# Designing a minibinder against MGME1

The target was mitochondrial genome maintenance exonuclease 1 (MGME1, UniProt Q9BQP7).

Target sequence: VPQNWFPIFNPERSDKPNASDPSVPLKIPLQRNVIPSVTRVLQQTMTKQQVFLLERWKQRMILELGEDGFKEYTSNVFLQGKRFHEALESILSPQETLKERDENLLKSGYIESVQHILKDVSGVRALESAVQHETLNYIGLLDCVAEYQGKLCVIDWKTSEKPKPFIQSTFDNPLQVVAYMGAMNHDTNYSFQVQCGLIVVAYKDGSPAHPHFMDAELCSQYWTKWLLRLEEYTEKKKNQ

Starting binder sequence: SPERLEEIIRKLEEAVKLFEEGKIEEALDILWEVLEELLELIEETGDPELYLILLRVFEALDLIDEGRPEEAIRILEEAIRRLEELIE

Folding the sequences together gives this model.
Amino acid sequence: VPQNWFPIFNPERSDKPNASDPSVPLKIPLQRNVIPSVTRVLQQTMTKQQVFLLERWKQRMILELGEDGFKEYTSNVFLQGKRFHEALESILSPQETLKERDENLLKSGYIESVQHILKDVSGVRALESAVQHETLNYIGLLDCVAEYQGKLCVIDWKTSEKPKPFIQSTFDNPLQVVAYMGAMNHDTNYSFQVQCGLIVVAYKDGSPAHPHFMDAELCSQYWTKWLLRLEEYTEKKKNQ
Amino acid sequence: SPERLEEIIRKLEEAVKLFEEGKIEEALDILWEVLEELLELIEETGDPELYLILLRVFEALDLIDEGRPEEAIRILEEAIRRLEELIE
């Protein structure tokens, strides 16, 4: 149980965006400062199971590919993920359907993989937008806020080379989603709140992506776990 | 400690039962708890048999994600038998 509990939802905010029907999704710029990002907190508080899996995976890949092959492989995976997010932002942006974008961004198995999810996404409210929790002192950059099957969600897009049909296999992704959600709900740059989350895992071969919907109750359960990770991070920094 | 090994066995048995009942996510939650406890015991004891069991539980997790639950169950049942031998 975290010592410094804080609510994920803000009772003073509507969970329905008003007649503030903005023509363009929000994109709050990320401001670099001394407070930690969500991803830094999570990376520095990895569980023993996560560390074990990562090290075992590295060892197996290096045995298979060699060190240089492993470095090339990981660089390519990172580039593919970055291109995937850029393509999604382009697809979901209403203002630049005619932009002179690299058509190769739209040609990938990952984009094919999410087509059935994208059909259910509408009402995009934010894209690649910064959030800050001023009370808990952390920042993040969320991928997307939009309606999924009629529910307003913080949506996080992920690529994976292994099937992730269950949310339990997505490691820290649920914590990332709720950390963004909690920050957004208390960030003065936003006038509404979001109570649901969605993790979408896309596959290189175009296989149907796996959506992992998180209702408000599930978000609250993961929020408690996020607060514990943030507390652990804070304690580690006090001892440095 | 025999008590901690016995608890791991009970959790694995519960996970197998949940997999057989189609309650996949509850079973997965239990397996992640088992992995944490196994890692703690390995750090305390250095027991290579516990390390081998840890690897089999991770293999079962992969099989579940791949849609191969019957194979995962067989692996977990073997892990239970090996743990019972360690208590003896």

Every structure and outcome described here was predicted, and none rests on a binding measurement.

## Helix 3 and the target's Phe52 and Lys162

The first variant, carrying Y51F and L52E, was predicted to engage the target far less strongly than the starting design, which remained the incumbent. Binder Tyr51, on helix 3, had rested against target Phe52, while binder Leu52 had made no lasting contact. After the swaps, the binder could not be placed reliably on the target. Either the lost hydroxyl or the added charge might have been responsible.

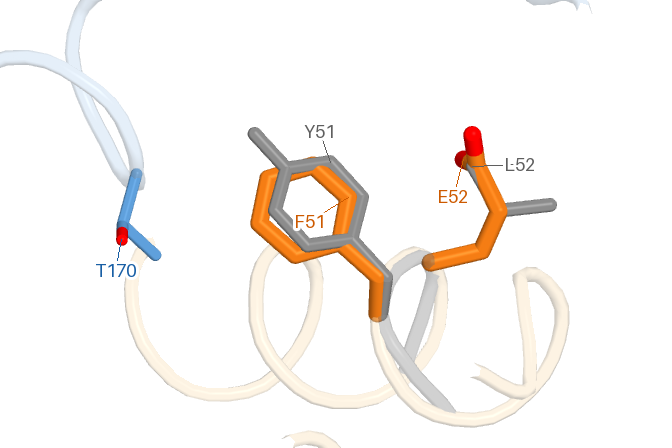
Y51F and L52E near target Thr170, with the old binder overlaid on the new pose, old side chains in gray, new ones in orange and the target in blue. These views use one predicted model apiece and draw its polar contacts as dashes; a bond that most other predictions lack is treated as absent in the text.

L52E with D62E seemed inconsequential for predicted binding, and the incumbent stayed. Binder position 52 still had no steady partner, while the longer Glu62 formed a salt bridge with target Lys162, which Asp62 had only grazed. Exposed ion pairs often gain little because water competes for them. Since Glu52 was tolerated here, suspicion for the earlier loss shifted toward Y51F.

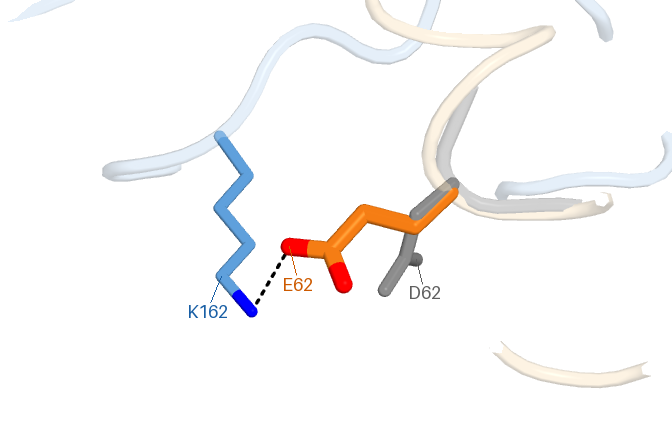
D62E beside target Lys162.

With L52D, F58M, E59D and E66Y, the binder was predicted to grip the target better, and it became the incumbent. The flexible Met58 kept the phenylalanine's contacts with target Phe52 and Leu53 and also reached Arg56. Binder Tyr66 settled against target Pro163, which Glu66 had scarcely met; aromatic rings often pair well with proline. Binder positions 52 and 59 made no steady contact before or after, and helix 2 lost some packing against target Lys48 and Gln49. The new packing may have outweighed that loss, but no swap was isolated.

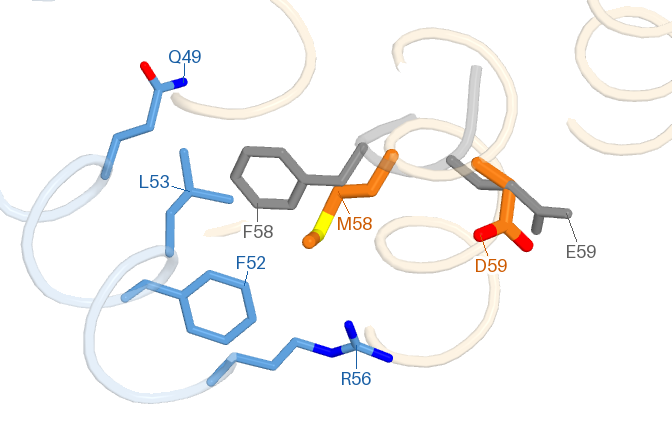
F58M and E59D with target Gln49, Phe52, Leu53 and Arg56.

## Binder positions 35 and 61

The variant combining L35M, D52E and L61W looked like an improvement in the predictions and was carried forward. On helix 2, Leu35 had only brushed target Gln49, whereas the longer Met35 lay against both Gln49 and Leu53. On helix 3, Leu61 had lacked a stable partner, whereas Trp61 packed against target Gln168 and hydrogen-bonded to Ser169. An indole offers both a broad face and a hydrogen-bond donor, which plausibly suited this polar patch. Binder Glu36 also regained its contact with target Gln49, and binder Leu39 and Glu40 met target Lys48.

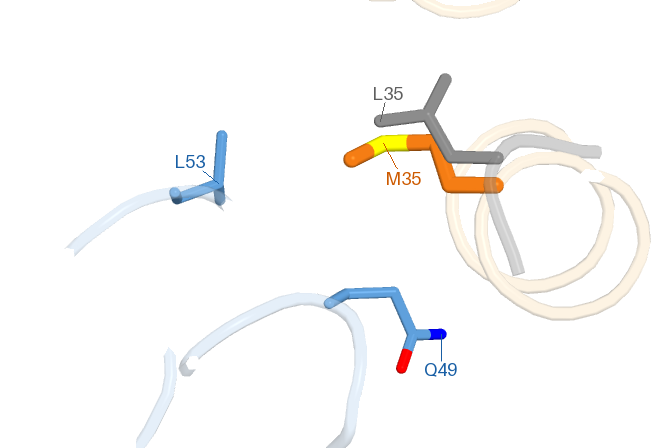
L35M with target Gln49 and Leu53.

The M35L, E43Q and W61L variant was computed to engage the target less strongly than the incumbent did, and was dropped. Leu35 again barely reached target Gln49, and Leu61 gave up the tryptophan's packing and hydrogen bond. Binder position 43 merely skimmed target Lys48, whether charged or neutral. The packing from binder positions 36, 39 and 40 onto target Gln49 and Lys48 also receded, suggesting that helix 2 sat less snugly.

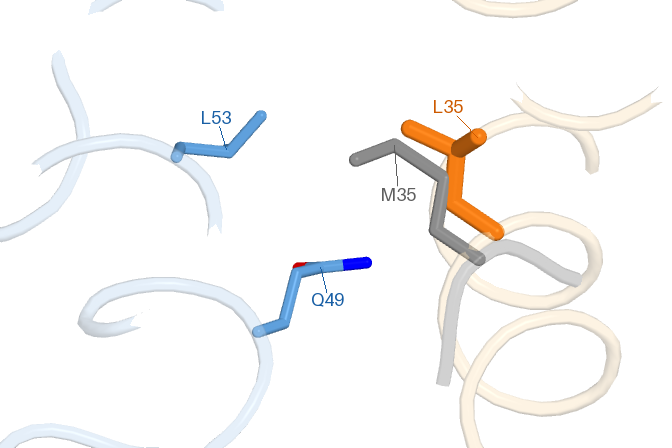
M35L with target Gln49 and Leu53, in the variant containing E43Q.

Placed in the incumbent, I24L, M35L and W61L appeared unfavorable to predicted binding and were not kept. Leu24, on helix 2, covered target Phe166 as Ile24 had. Leu35 held target Gln49 but lost Leu53, and Leu61 made no lasting contact. A new salt bridge from binder Asp62 to target Lys162 evidently did not compensate.

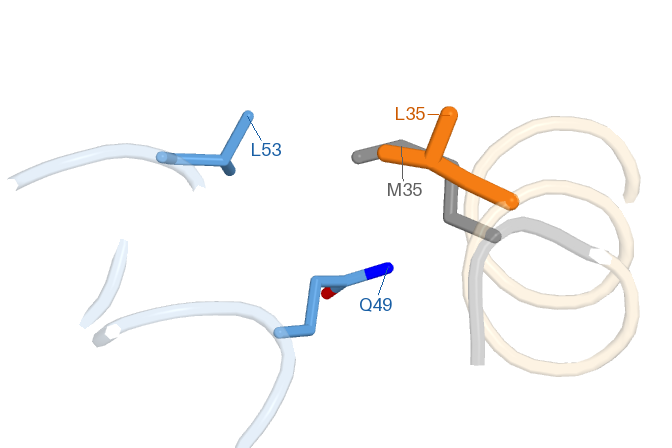
M35L with target Gln49 and Leu53, in the variant containing I24L.

With M35L, E36A and W61L, the modelled grip was worse, and the incumbent stood. The small Ala36 still touched target Gln49, as Glu36 had. The two leucines, however, surrendered most of what Met35 and Trp61 had supplied, and binder Glu40 lost its packing and salt bridge with target Lys48.

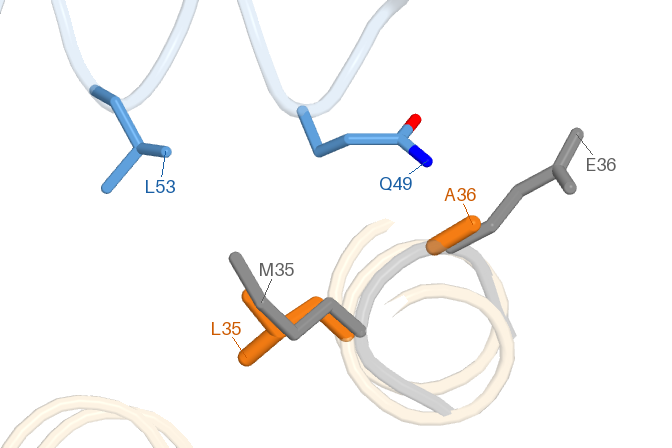
M35L and E36A with target Gln49 and Leu53.

The I24M, M35L and W61L variant looked like a step backward in predicted binding and was set aside. Met24 preserved the contact with target Phe166, and this time Leu35 reached both target Gln49 and Leu53. Binder Trp32 even gained a hydrogen bond to the backbone of target Gln168. Yet Leu61 remained disengaged, and binder positions 36, 39 and 40 lost packing, hinting that the missing tryptophan mattered more than the missing methionine.

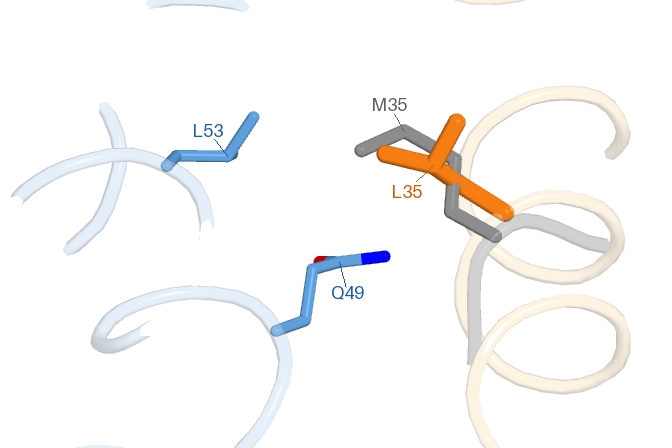
M35L with target Gln49 and Leu53, in the variant containing I24M.

The I24P, M35L and W61L variant was predicted to engage the target less strongly than the incumbent, which was retained. Proline can strain a helix, but Pro24 still met target Phe166. Leu35 lost target Leu53, and Leu61 lost target Gln168 and Ser169. The shared pair of reversions was the simplest explanation for this whole series, although the two were never separated.

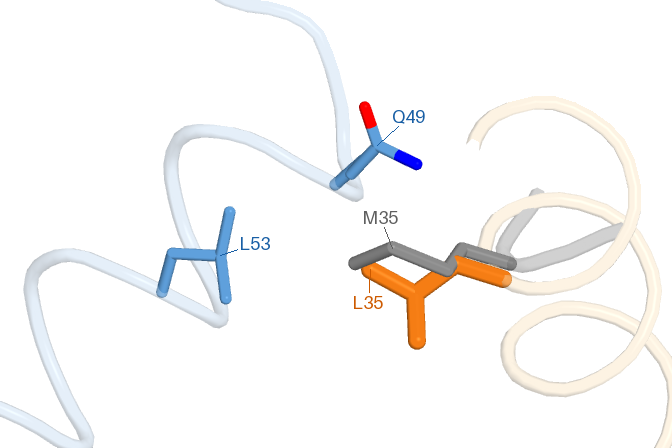
M35L with target Gln49 and Leu53, in the variant containing I24P.

## Packing around the target's Phe52, Leu53 and Phe166

Together, L39I, E52L, M58V and Y66E seemed favorable to predicted binding, and all entered the incumbent. Ile39 touched target Lys48, Gln49 and Phe52, just as Leu39 had, and binder position 52 stayed out of the interface. The shorter Val58 kept target Leu53 but released Phe52, while Glu66 largely let go of target Pro163. The contacts did not explain the gain, though they showed that Met58 and Tyr66 were dispensable in this combination.

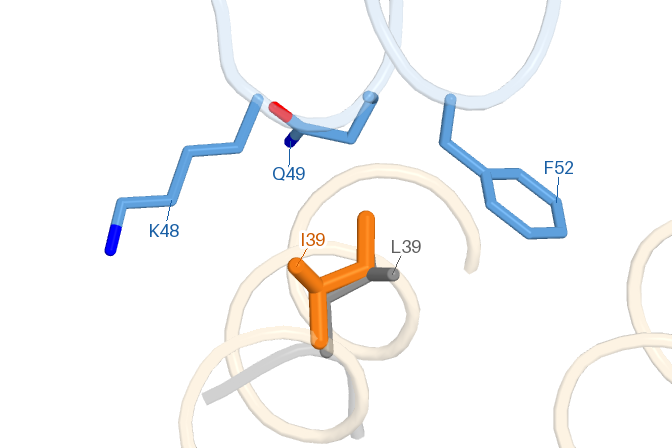
L39I with target Lys48, Gln49 and Phe52.

With I24L and V58I, the predicted grip was far worse, and neither swap was kept. Binder Ile24 had rested on target Phe166 and binder Val58 on target Leu53, but the variant yielded no trustworthy bound arrangement to compare. Leu24 had previously been compatible with a defined complex, which cast some suspicion on Ile58. Size alone was an unlikely cause, since phenylalanine and methionine had both fitted there in earlier backgrounds.

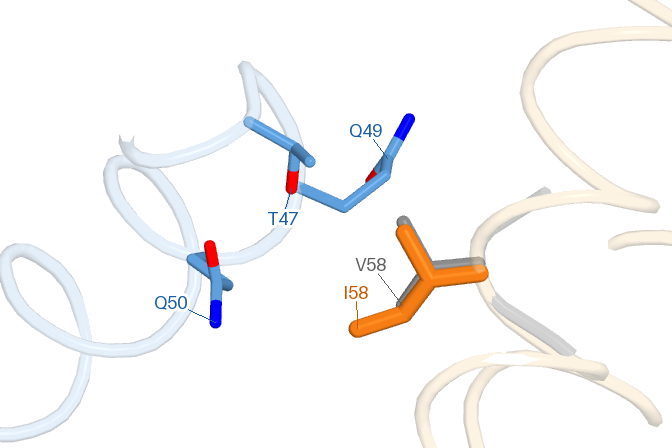
V58I near target Thr47, Gln49 and Gln50, with the old binder overlaid on the new pose.

The I24M, D29E and I55-forming L55I swaps looked like a slight improvement in the predictions, and this variant became the incumbent. Each kept its predecessor's partners: Met24 lay on target Phe166, Glu29 packed against and hydrogen-bonded to target Gln168, and Ile55 met target Phe52 and Arg56. These conservative changes may have refined the fit, but none could be credited individually.

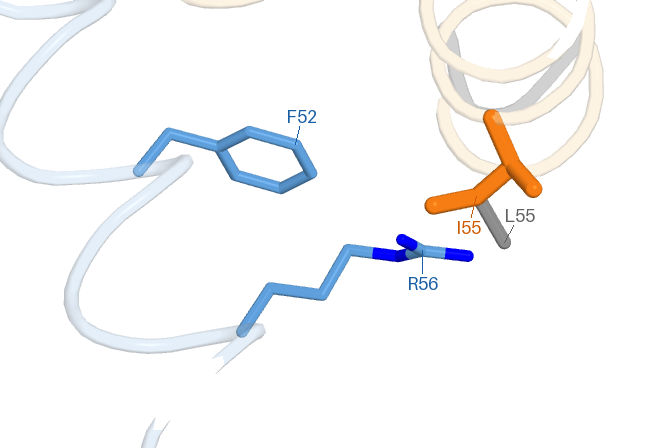
L55I with target Phe52 and Arg56.

## Binder positions 32, 65 and 54

The W32N variant was predicted to engage the target less strongly than the incumbent did, and was discarded. Trp32, on helix 2, had spread across target Gln49, Gln50, Leu53 and Phe171, linking two segments distant in sequence. Asn32 offered only a hydrogen bond to Gln49, and other packing along the helix thinned. This lone swap suggested that a small polar group could not replace the broad aromatic surface.

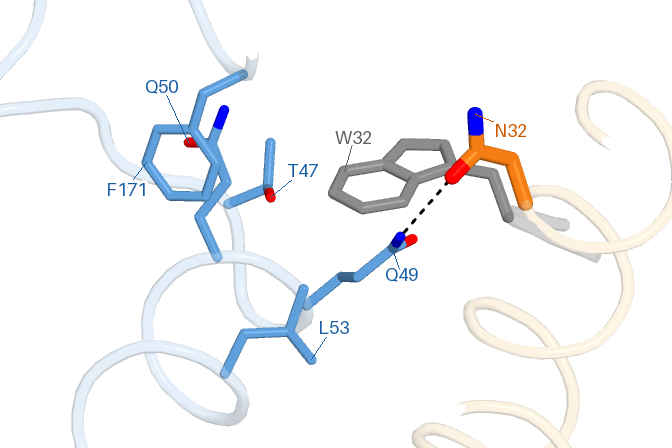
W32N with target Thr47, Gln49, Gln50, Leu53 and Phe171.

D65F, placed in the incumbent, appeared unfavorable to computed binding and was not adopted. Asp65, on helix 3, had touched target Pro165 and hydrogen-bonded to Ser169. Phe65 covered Pro165, Phe166 and Ser169 but could not make that bond. Binder Glu29 and Met35 also lost packing, so the bulky ring may have unseated helix 2.

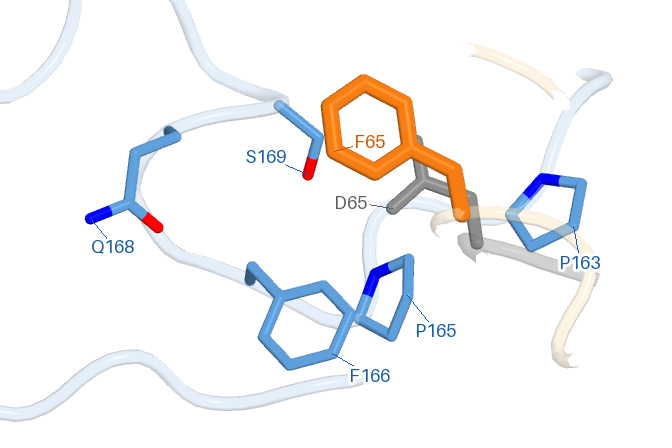
D65F with target Pro163, Pro165, Phe166, Gln168 and Ser169.

With L52E and L54I, the binder was predicted to grip about the same, leaving the incumbent in place. Ile54 leaned on target Phe52 as Leu54 had, and binder position 52 remained without a partner. Binder Asp62 gained a salt bridge to target Lys162, while binder Trp32 lost target Phe171; these changes were perhaps small or offsetting.

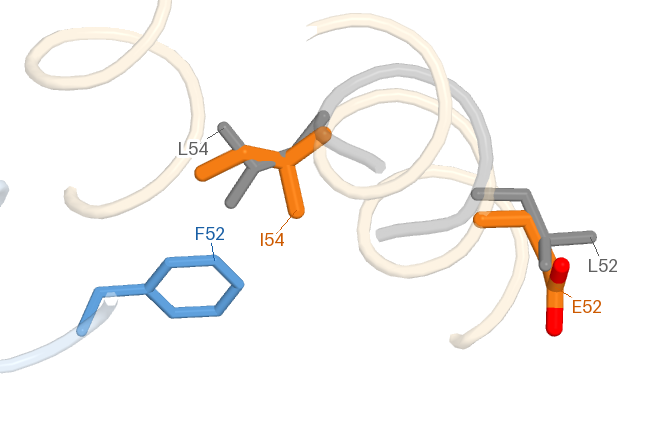
L54I and L52E with target Phe52.

## The whole interface

The best design came from the I24M, D29E and L55I variant and was predicted to bind far better than the start. It also carried L35M, L39I, F58V, E59D and L61W relative to the starting sequence.

Final binder sequence: SPERLEEIIRKLEEAVKLFEEGKMEEALEILWEVMEELIELIEETGDPELYLILIRVVDAWDLIDEGRPEEAIRILEEAIRRLEELIE

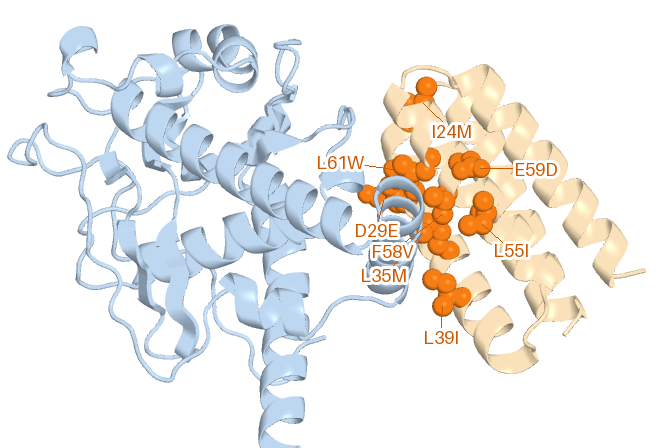
The final complex, with the target in pale blue, the binder in pale orange and side chains that differ from the start as orange spheres.

The predictions favored a binder that spanned two target patches, with the large aromatic Trp32 bridging them. Against the target helix from Lys48 to Arg56, they favored hydrophobic packing from binder Met35, Ile39, Tyr51, Ile55, Val58 and either leucine or isoleucine at 54. At its edges, binder Glu43 and Asp59 paired with target Lys48 and Arg56, respectively. On the second patch, nonpolar side chains at binder positions 24, 28 and 64 covered target Phe166, while binder Glu29, Trp61 and Asp65 supplied hydrogen bonds to target Gln168 or Ser169.

The predictions argued against a small polar residue at binder position 32, phenylalanine at 65, and returning both 35 and 61 to leucine. Y51F and V58I warranted caution, although neither was tried alone. Changing binder position 52 or adding a salt bridge to target Lys162 offered no evident benefit.